Reshaping an antibody against CbpM

The starting design was an antibody Fv set against a largely helical face of CbpM, a chaperone-modulator protein from Providencia. Every structure and effect on binding described here was computed, not measured.

Target: MEQFAPLTIVDFCVHTGLIEDELYEIVGLGIVQPIEMNNQWLFDEQSIIIVKRAVRLYHELEIDWPGIAMAINLLDQNEILRRENEILRLQLGRFID

Starting design: VH: QVQLQQSGAELVKPGASVKISCKASGVDFTSHFLNWVKQRPGKGLEWIGQITPSSGHTNYNGKFKGKATLTADKSSSTAYMQLSSLSSEDSAVYFCARRLRSGSGGLKDYWGQGTSVTVSS VL: DIQMTQTTSSLSASLGDRVTISCRASQDIDDFLNWYQQKPDGTVKLLIYYADRLQSGVPSRFSGSGSGTDYSLTISNLEQEDIATYFCQQDFQLTLTFGGGTKLEIK

The predicted pose of the binder on its target:
Amino acid sequence: MEQFAPLTIVDFCVHTGLIEDELYEIVGLGIVQPIEMNNQWLFDEQSIIIVKRAVRLYHELEIDWPGIAMAINLLDQNEILRRENEILRLQLGRFID
Amino acid sequence: QVQLQQSGAELVKPGASVKISCKASGVDFTSHFLNWVKQRPGKGLEWIGQITPSSGHTNYNGKFKGKATLTADKSSSTAYMQLSSLSSEDSAVYFCARRLRSGSGGLKDYWGQGTSVTVSS
Amino acid sequence: DIQMTQTTSSLSASLGDRVTISCRASQDIDDFLNWYQQKPDGTVKLLIYYADRLQSGVPSRFSGSGSGTDYSLTISNLEQEDIATYFCQQDFQLTLTFGGGTKLEIK
């Protein structure tokens, strides 16, 4: 399997469709976290997937980037809670039987 | 209008190499990325890999690593794919396709006309 | 790699018919599903991206639907120019994969 080399800001914007100002904003909002090396930002493959999903939501929901950041955080929290609930139900099933 | 012009059909012998070109016009060659796709007769489409011409950054389908080598020449707005150690399984039509992810969240794709490669003794 | 399956390899329909072509992904691809048309002369065009967004210049009789792993392309009011092979493609991952294609013929 080919190993993915990290992308600079310019290449990352080409792959995601962002302009640089938007990228700075969504990094500042915590939507994506770059790797900081030698005074530059690098982005891995996971960052591309995260940002492509965020860009899709941005255009479908038609809300601003701070709203998208909140929506992503709430969706992530919901998934964590859902998985914890499933684990707890399985643990309770051992005792109920 | 964006246009991708590919080089002409190739008839080659087993074990040889071939280099296919894909020239872009009507768009900034360095603001997009290019995909290469294989289609054998009567078969579906198979992604070979992609190149970002601005940086030369490439990603390959693992099946084609060592088989295909992607390059780009920004000064001529031309991308290249070299296929090595050709065998009968490499006989196919090969497409280049430009992809742009727009700032509006859209996707734009333009495909070249295809280049037929025939490997025969 | 994400496998894309189009179980119907060919389909015949009459002019004016409504036709639906199905595509299944081996995992949830979060609507990162594109539809392509390949005409008999070999030319390939993007029809639909993000599962249900029409590409500029594509007739409104084309529509896409679905989510998760199951997606469909619908052609209403079938026209002669719609003779083609239709491919689905995921771009959720950087390794792109295509369905096997569905060849559409008009009776």

Binder residues carry HC (heavy chain) or LC (light chain) and are numbered sequentially along each chain. Unprefixed residues belong to the target.

HC F33 rested on V14 and H15, while CDR-H2 ran along F4, A5, L7, D11 and H15. CDR-H3 reached from H15 to H59. LC D30 and LC D31 formed salt bridges with R56, and CDR-L3 lay against F4 and the helix bearing E45, I48, I49 and K52. Each mutant was built on, and compared with, the best design so far, the incumbent.

1. Swapping Q to G at LC position 93 raised computed binding. The glutamine, in CDR-L3, had no lasting contact with the target, whereas the glycine backbone hydrogen-bonded to K52. Shedding the side chain may have let the loop settle against the helix. This mutant became the incumbent.

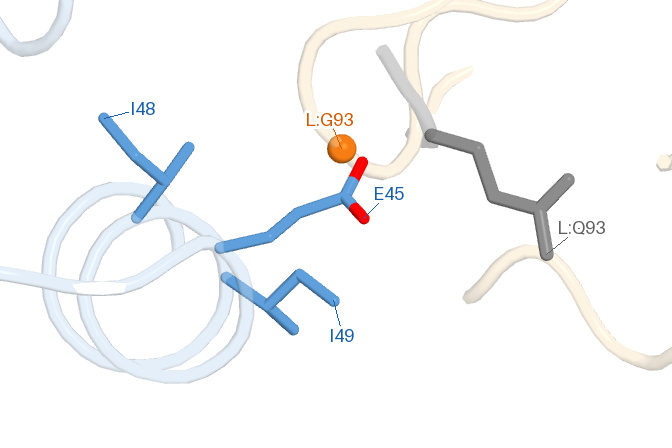
Q to G at LC position 93 near E45, I48 and I49, with the old side chain gray, the new one orange and target residues blue. Throughout, dashed lines are the polar contacts of just the one model drawn; a bond that most other predictions lack is treated as absent in the text.

2. G to S at HC position 103 left the ranking about level. Serine kept glycine's backbone hydrogen bond to H59 but found no new partner, and neighboring HC S104 lost its own bond to H59. The incumbent stayed.

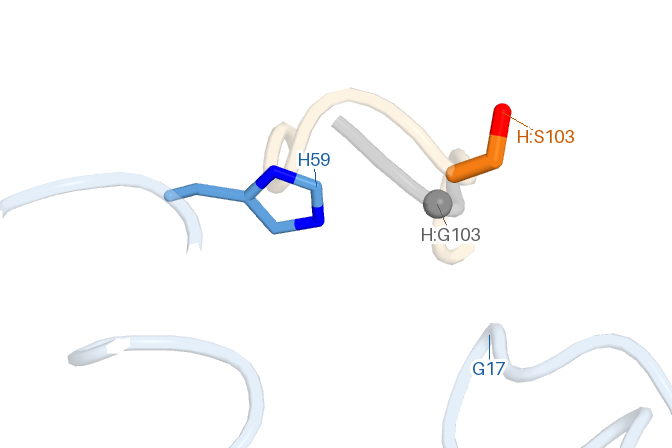
G to S at HC position 103, with target G17 and H59.

3. A mutant combining F to H at HC position 33 with Y to V at LC position 50 ranked worse and was dropped. Histidine still touched H15 but gave up V14, and the short valine hardly reached R56, where tyrosine had rested. HC Q50 gained a hydrogen bond to H15. Either loss of packing could explain the decline.

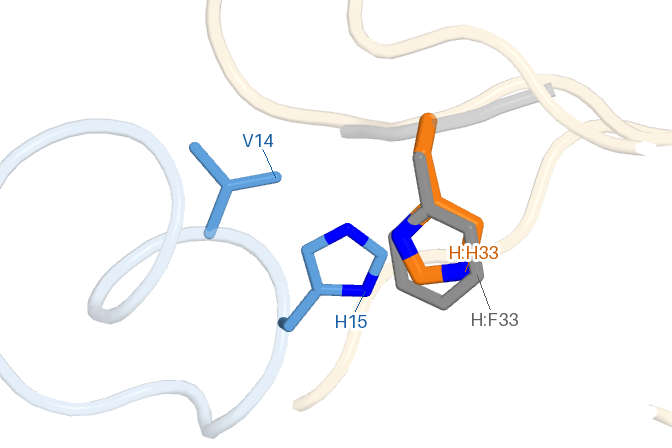
F to H at HC position 33, with target V14 and H15.

4. With L to P at LC position 94, computed binding fell sharply. Leucine had nestled against F4, H15 and I48, its backbone hydrogen-bonded to E45. The mutant could not be placed reliably, but proline lacks a backbone NH and restricts loop shape, so it plausibly disrupted that arrangement. Leucine stayed.

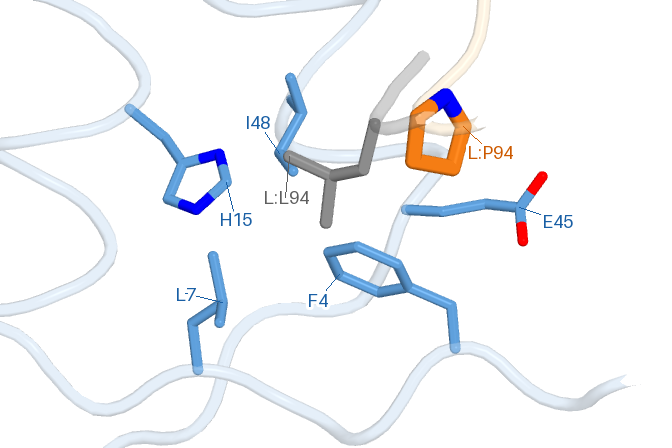
L to P at LC position 94, with target F4, L7, H15, E45 and I48.

5. G to F at LC position 93 underperformed heavily in silico and was discarded. No dependable pose emerged. A bulky ring may not fit where the glycine backbone had approached K52.

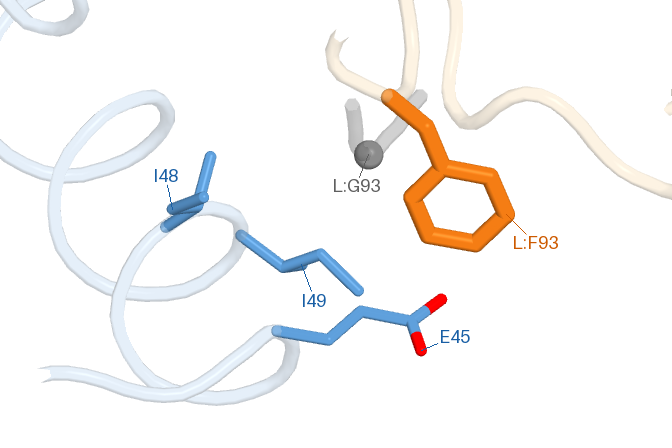
G to F at LC position 93, with target E45, I48 and I49.

6. Together, G to W at HC position 103 and G to D at HC position 105 had a neutral predicted effect. Tryptophan lay against V55 and H59 and hydrogen-bonded to the T16 backbone, while aspartate found no steady partner. The backbone bonds from HC positions 103 to 105 to H59 disappeared, perhaps cancelling the gains. Neither swap was kept.

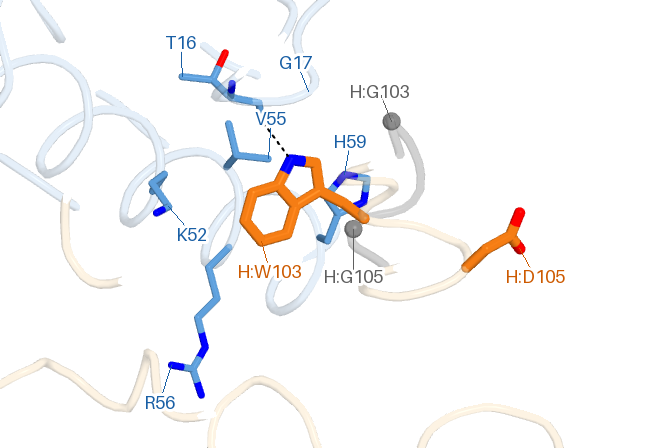
G to W at HC position 103 and G to D at HC position 105, with the old binder overlaid on the new pose near T16, V55 and H59.

7. Pairing S to N at HC position 104 with R to Y at LC position 53 left computed binding essentially unchanged. Asparagine preserved the backbone bond to H59, although HC G103 lost its own. Tyrosine traded a salt bridge with E60 for packing against H59 and E60. The incumbent held.

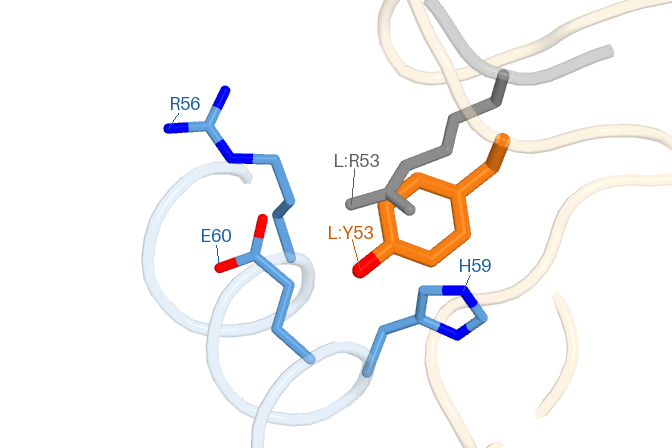
R to Y at LC position 53, with target R56, H59 and E60.

8. Alone, R to Y at LC position 53 also ranked about the same and was not kept. Tyrosine again lay against H59 and E60, removing both the attraction to E60 and a likely repulsion from R56, which may have balanced out. Elsewhere, LC Y49 gained a hydrogen bond to H59, while HC R101, HC G103 and LC L94 lost bonds to the target.

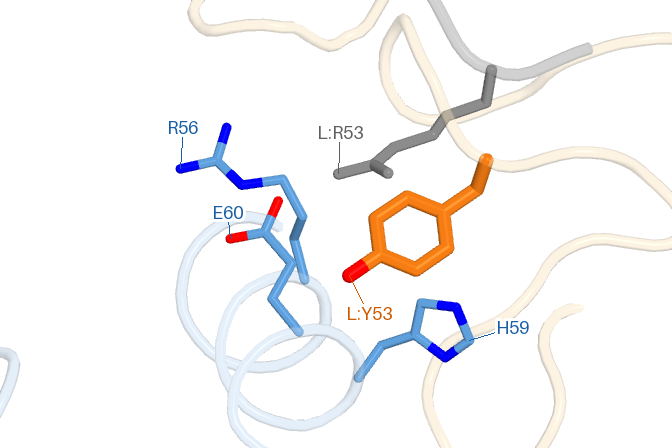
R to Y at LC position 53, beside target R56, H59 and E60.

9. The predicted effect of F to A at HC position 33 plus T to W at LC position 95 was negative. Alanine only grazed V14 and H15, and HC R101 lost its hold on H15 and T16. Tryptophan reached F4, where threonine had merely brushed E45. Both swaps were dropped. Losing the phenyl ring was again a plausible cause, though never tested alone.

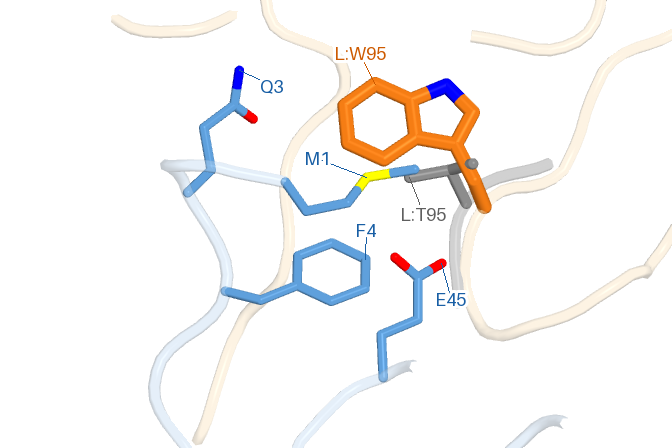
T to W at LC position 95, with target M1, Q3, F4 and E45.

10. G to A at HC position 105 made no real difference in silico. Glycine's backbone bond to H59 vanished, while other binder residues gained packing against L7, D11 and R56. That bond seemed dispensable, but the incumbent remained.

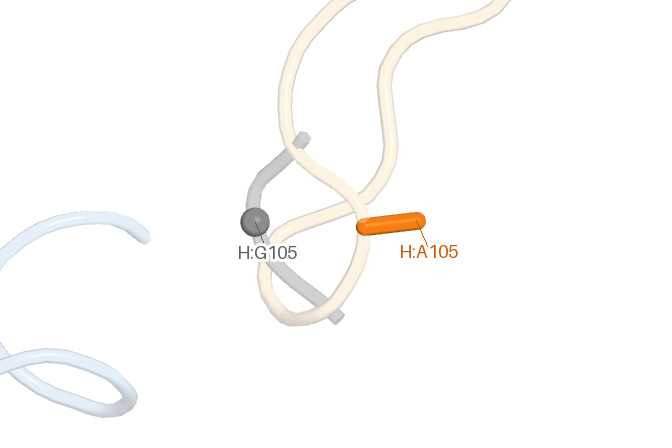
G to A at HC position 105, with the old binder overlaid on the new pose and no target residue near enough to draw.

11. F to N at LC position 92 with G to T at LC position 93 ranked far worse and was rejected. The original residues had packed against I49 and bonded to K52, respectively, but the mutant gave no trustworthy pose. Polar asparagine may suit I49 poorly, or branched threonine may have distorted the loop.

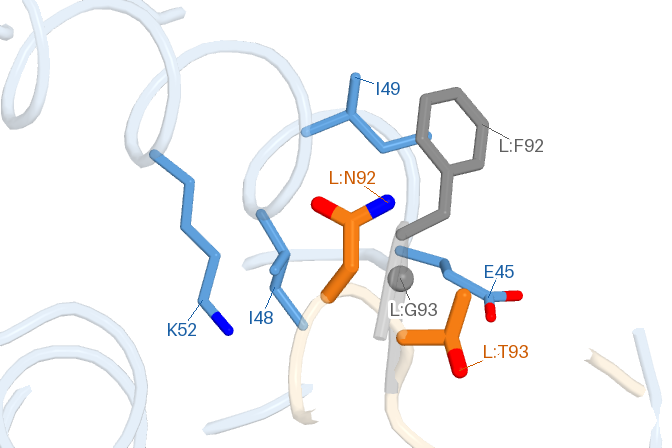
F to N at LC position 92 and G to T at LC position 93, with target E45, I48, I49 and K52.

12. After G to Q at HC position 103, computed binding held steady. Glutamine kept the backbone bond to H59 and reached I19, but HC S104 let go of H59, possibly an even exchange. The swap was not carried forward.

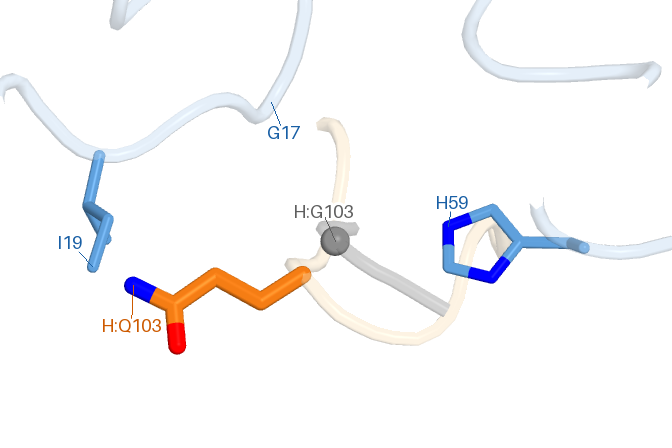
G to Q at HC position 103, with target G17, I19 and H59.

13. G to H at LC position 93 underperformed in silico. Histidine lost the backbone bond to K52 and only skimmed E45 and I49, while HC R101 and LC L94 lost contacts with H15. A side chain here seemed to unsettle the surrounding interface, and glycine stayed.

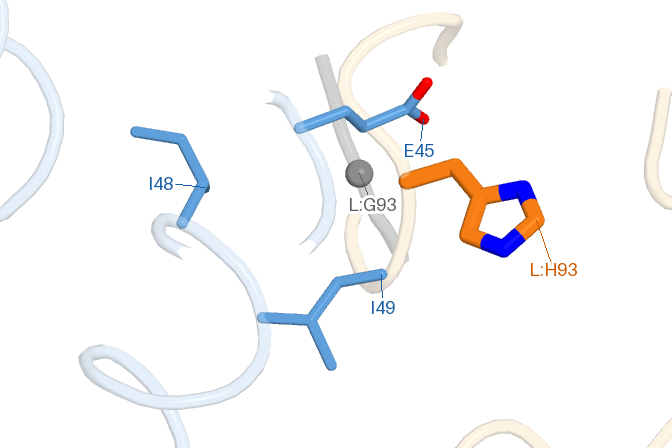
G to H at LC position 93, with target E45, I48 and I49.

14. The mutant carrying F to L at LC position 92 and L to E at LC position 94 ranked better and became the incumbent. The new leucine still covered I49 and added a backbone bond to K52. Glutamate retained the packing against F4, H15 and I48 and the backbone bond to E45, and also hydrogen-bonded to H15. Its carbon stem apparently stood in for leucine while offering a polar tip. HC S54 also gained a bond to D11. Neither swap could be credited alone.

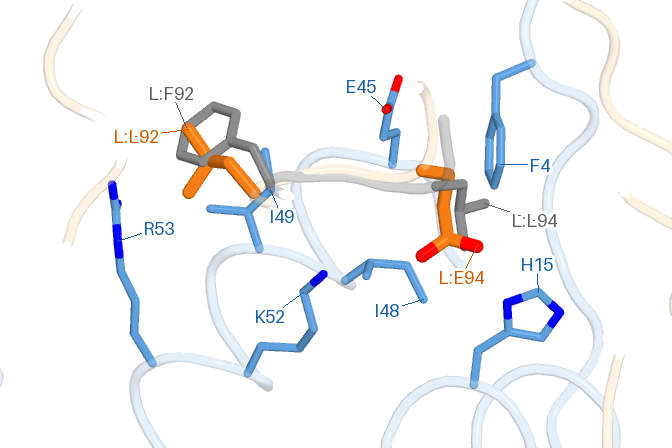
F to L at LC position 92 and L to E at LC position 94, with target residues including F4, H15, I48, I49 and K52.

15. F to Q at LC position 32 had a positive predicted effect and was kept. Phenylalanine had leaned on target K52 and R53, whereas glutamine stayed against K52 and hydrogen-bonded to its backbone. An amide may suit this charged surface better than a ring. LC D30 gained a salt bridge with R56, while LC R53 lost its bridge with E60.

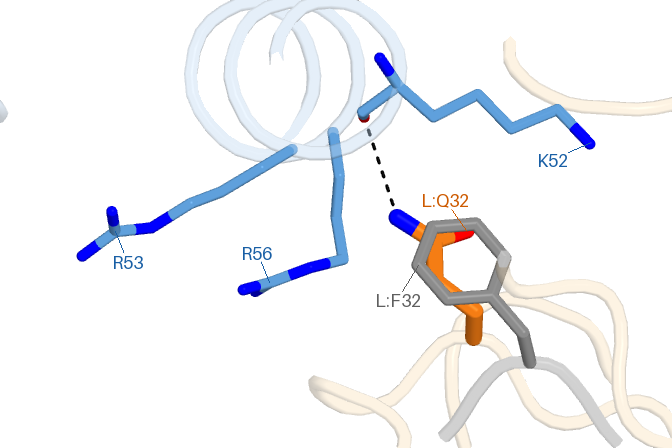
F to Q at LC position 32, with target K52, R53 and R56.

16. With Y to W at LC position 50 and G to W at LC position 93, computed binding went down. LC W50 kept tyrosine's contact with R56 but not H59. LC W93 pressed against E45 and I49 but lacked the backbone bond to K52. This fitted the earlier preference for glycine, although either swap could have contributed. The incumbent stood.

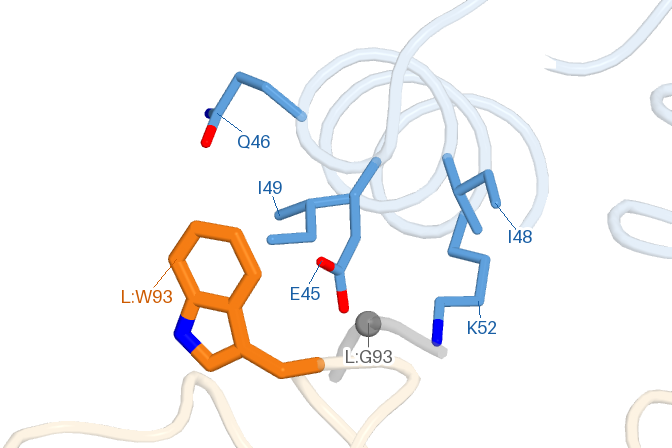
G to W at LC position 93, with target E45, Q46, I48, I49 and K52.

17. G to S at HC position 103 together with T to Y at LC position 95 outperformed the incumbent in silico and replaced it. Glycine had by now been making only glancing contacts. Serine bonded backbone to backbone with G17, hydrogen-bonded to E22 and rested on Y58. Tyrosine, like threonine, scarcely met E45, and LC E94 gained a salt bridge with K52. The contacts pointed toward serine, but that swap had been neutral in mutant 2, so any benefit probably depended on the tyrosine or the intervening swaps.

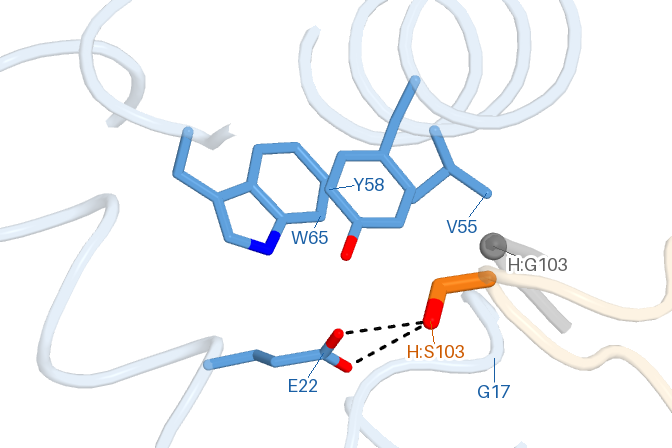
G to S at HC position 103, with target G17, E22, V55, Y58 and W65.

Mutant 17 was the best design overall and ranked far better than the start in silico. It carried HC S103 along with LC Q32, LC L92, LC G93, LC E94 and LC Y95.

Final design: VH: QVQLQQSGAELVKPGASVKISCKASGVDFTSHFLNWVKQRPGKGLEWIGQITPSSGHTNYNGKFKGKATLTADKSSSTAYMQLSSLSSEDSAVYFCARRLRSSSGGLKDYWGQGTSVTVSS VL: DIQMTQTTSSLSASLGDRVTISCRASQDIDDQLNWYQQKPDGTVKLLIYYADRLQSGVPSRFSGSGSGTDYSLTISNLEQEDIATYFCQQDLGEYLTFGGGTKLEIK

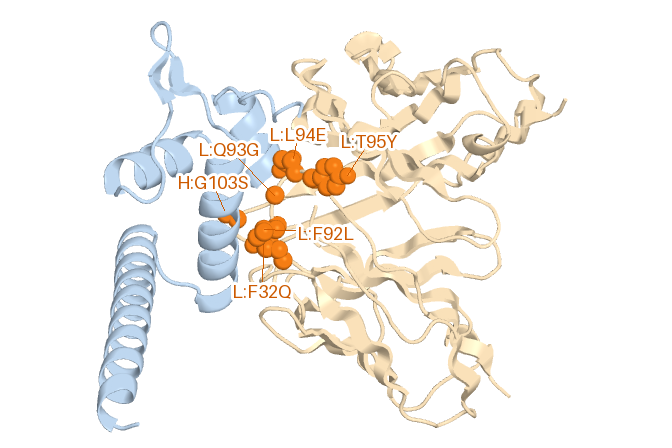
The final complex, with the target pale blue, the binder pale orange and side chains that differ from the start as orange spheres.

On this target, the predictions favored a binder that surrounded H15 and K52. In CDR-L3, that meant an acid at LC 91 for K52, a hydrophobic side chain at LC 92 for I49, glycine at LC 93, and a residue at LC 94 able both to pack and to accept hydrogen bonds, as glutamate did. They also favored glutamine at LC 32 for the K52 backbone. The best design kept HC F33 over V14 and H15, CDR-H2 hydroxyls beside D11, CDR-L1 acids facing R56, and LC Y50 against R56 and H59. Serine at HC 103 was favored only in the final combination, while other swaps at HC 103 to 105 and LC 53 changed little. The predictions argued against proline at LC 94 and every alternative to glycine tried at LC 93, and, less certainly because those swaps came paired, against replacing HC F33 or LC Y50.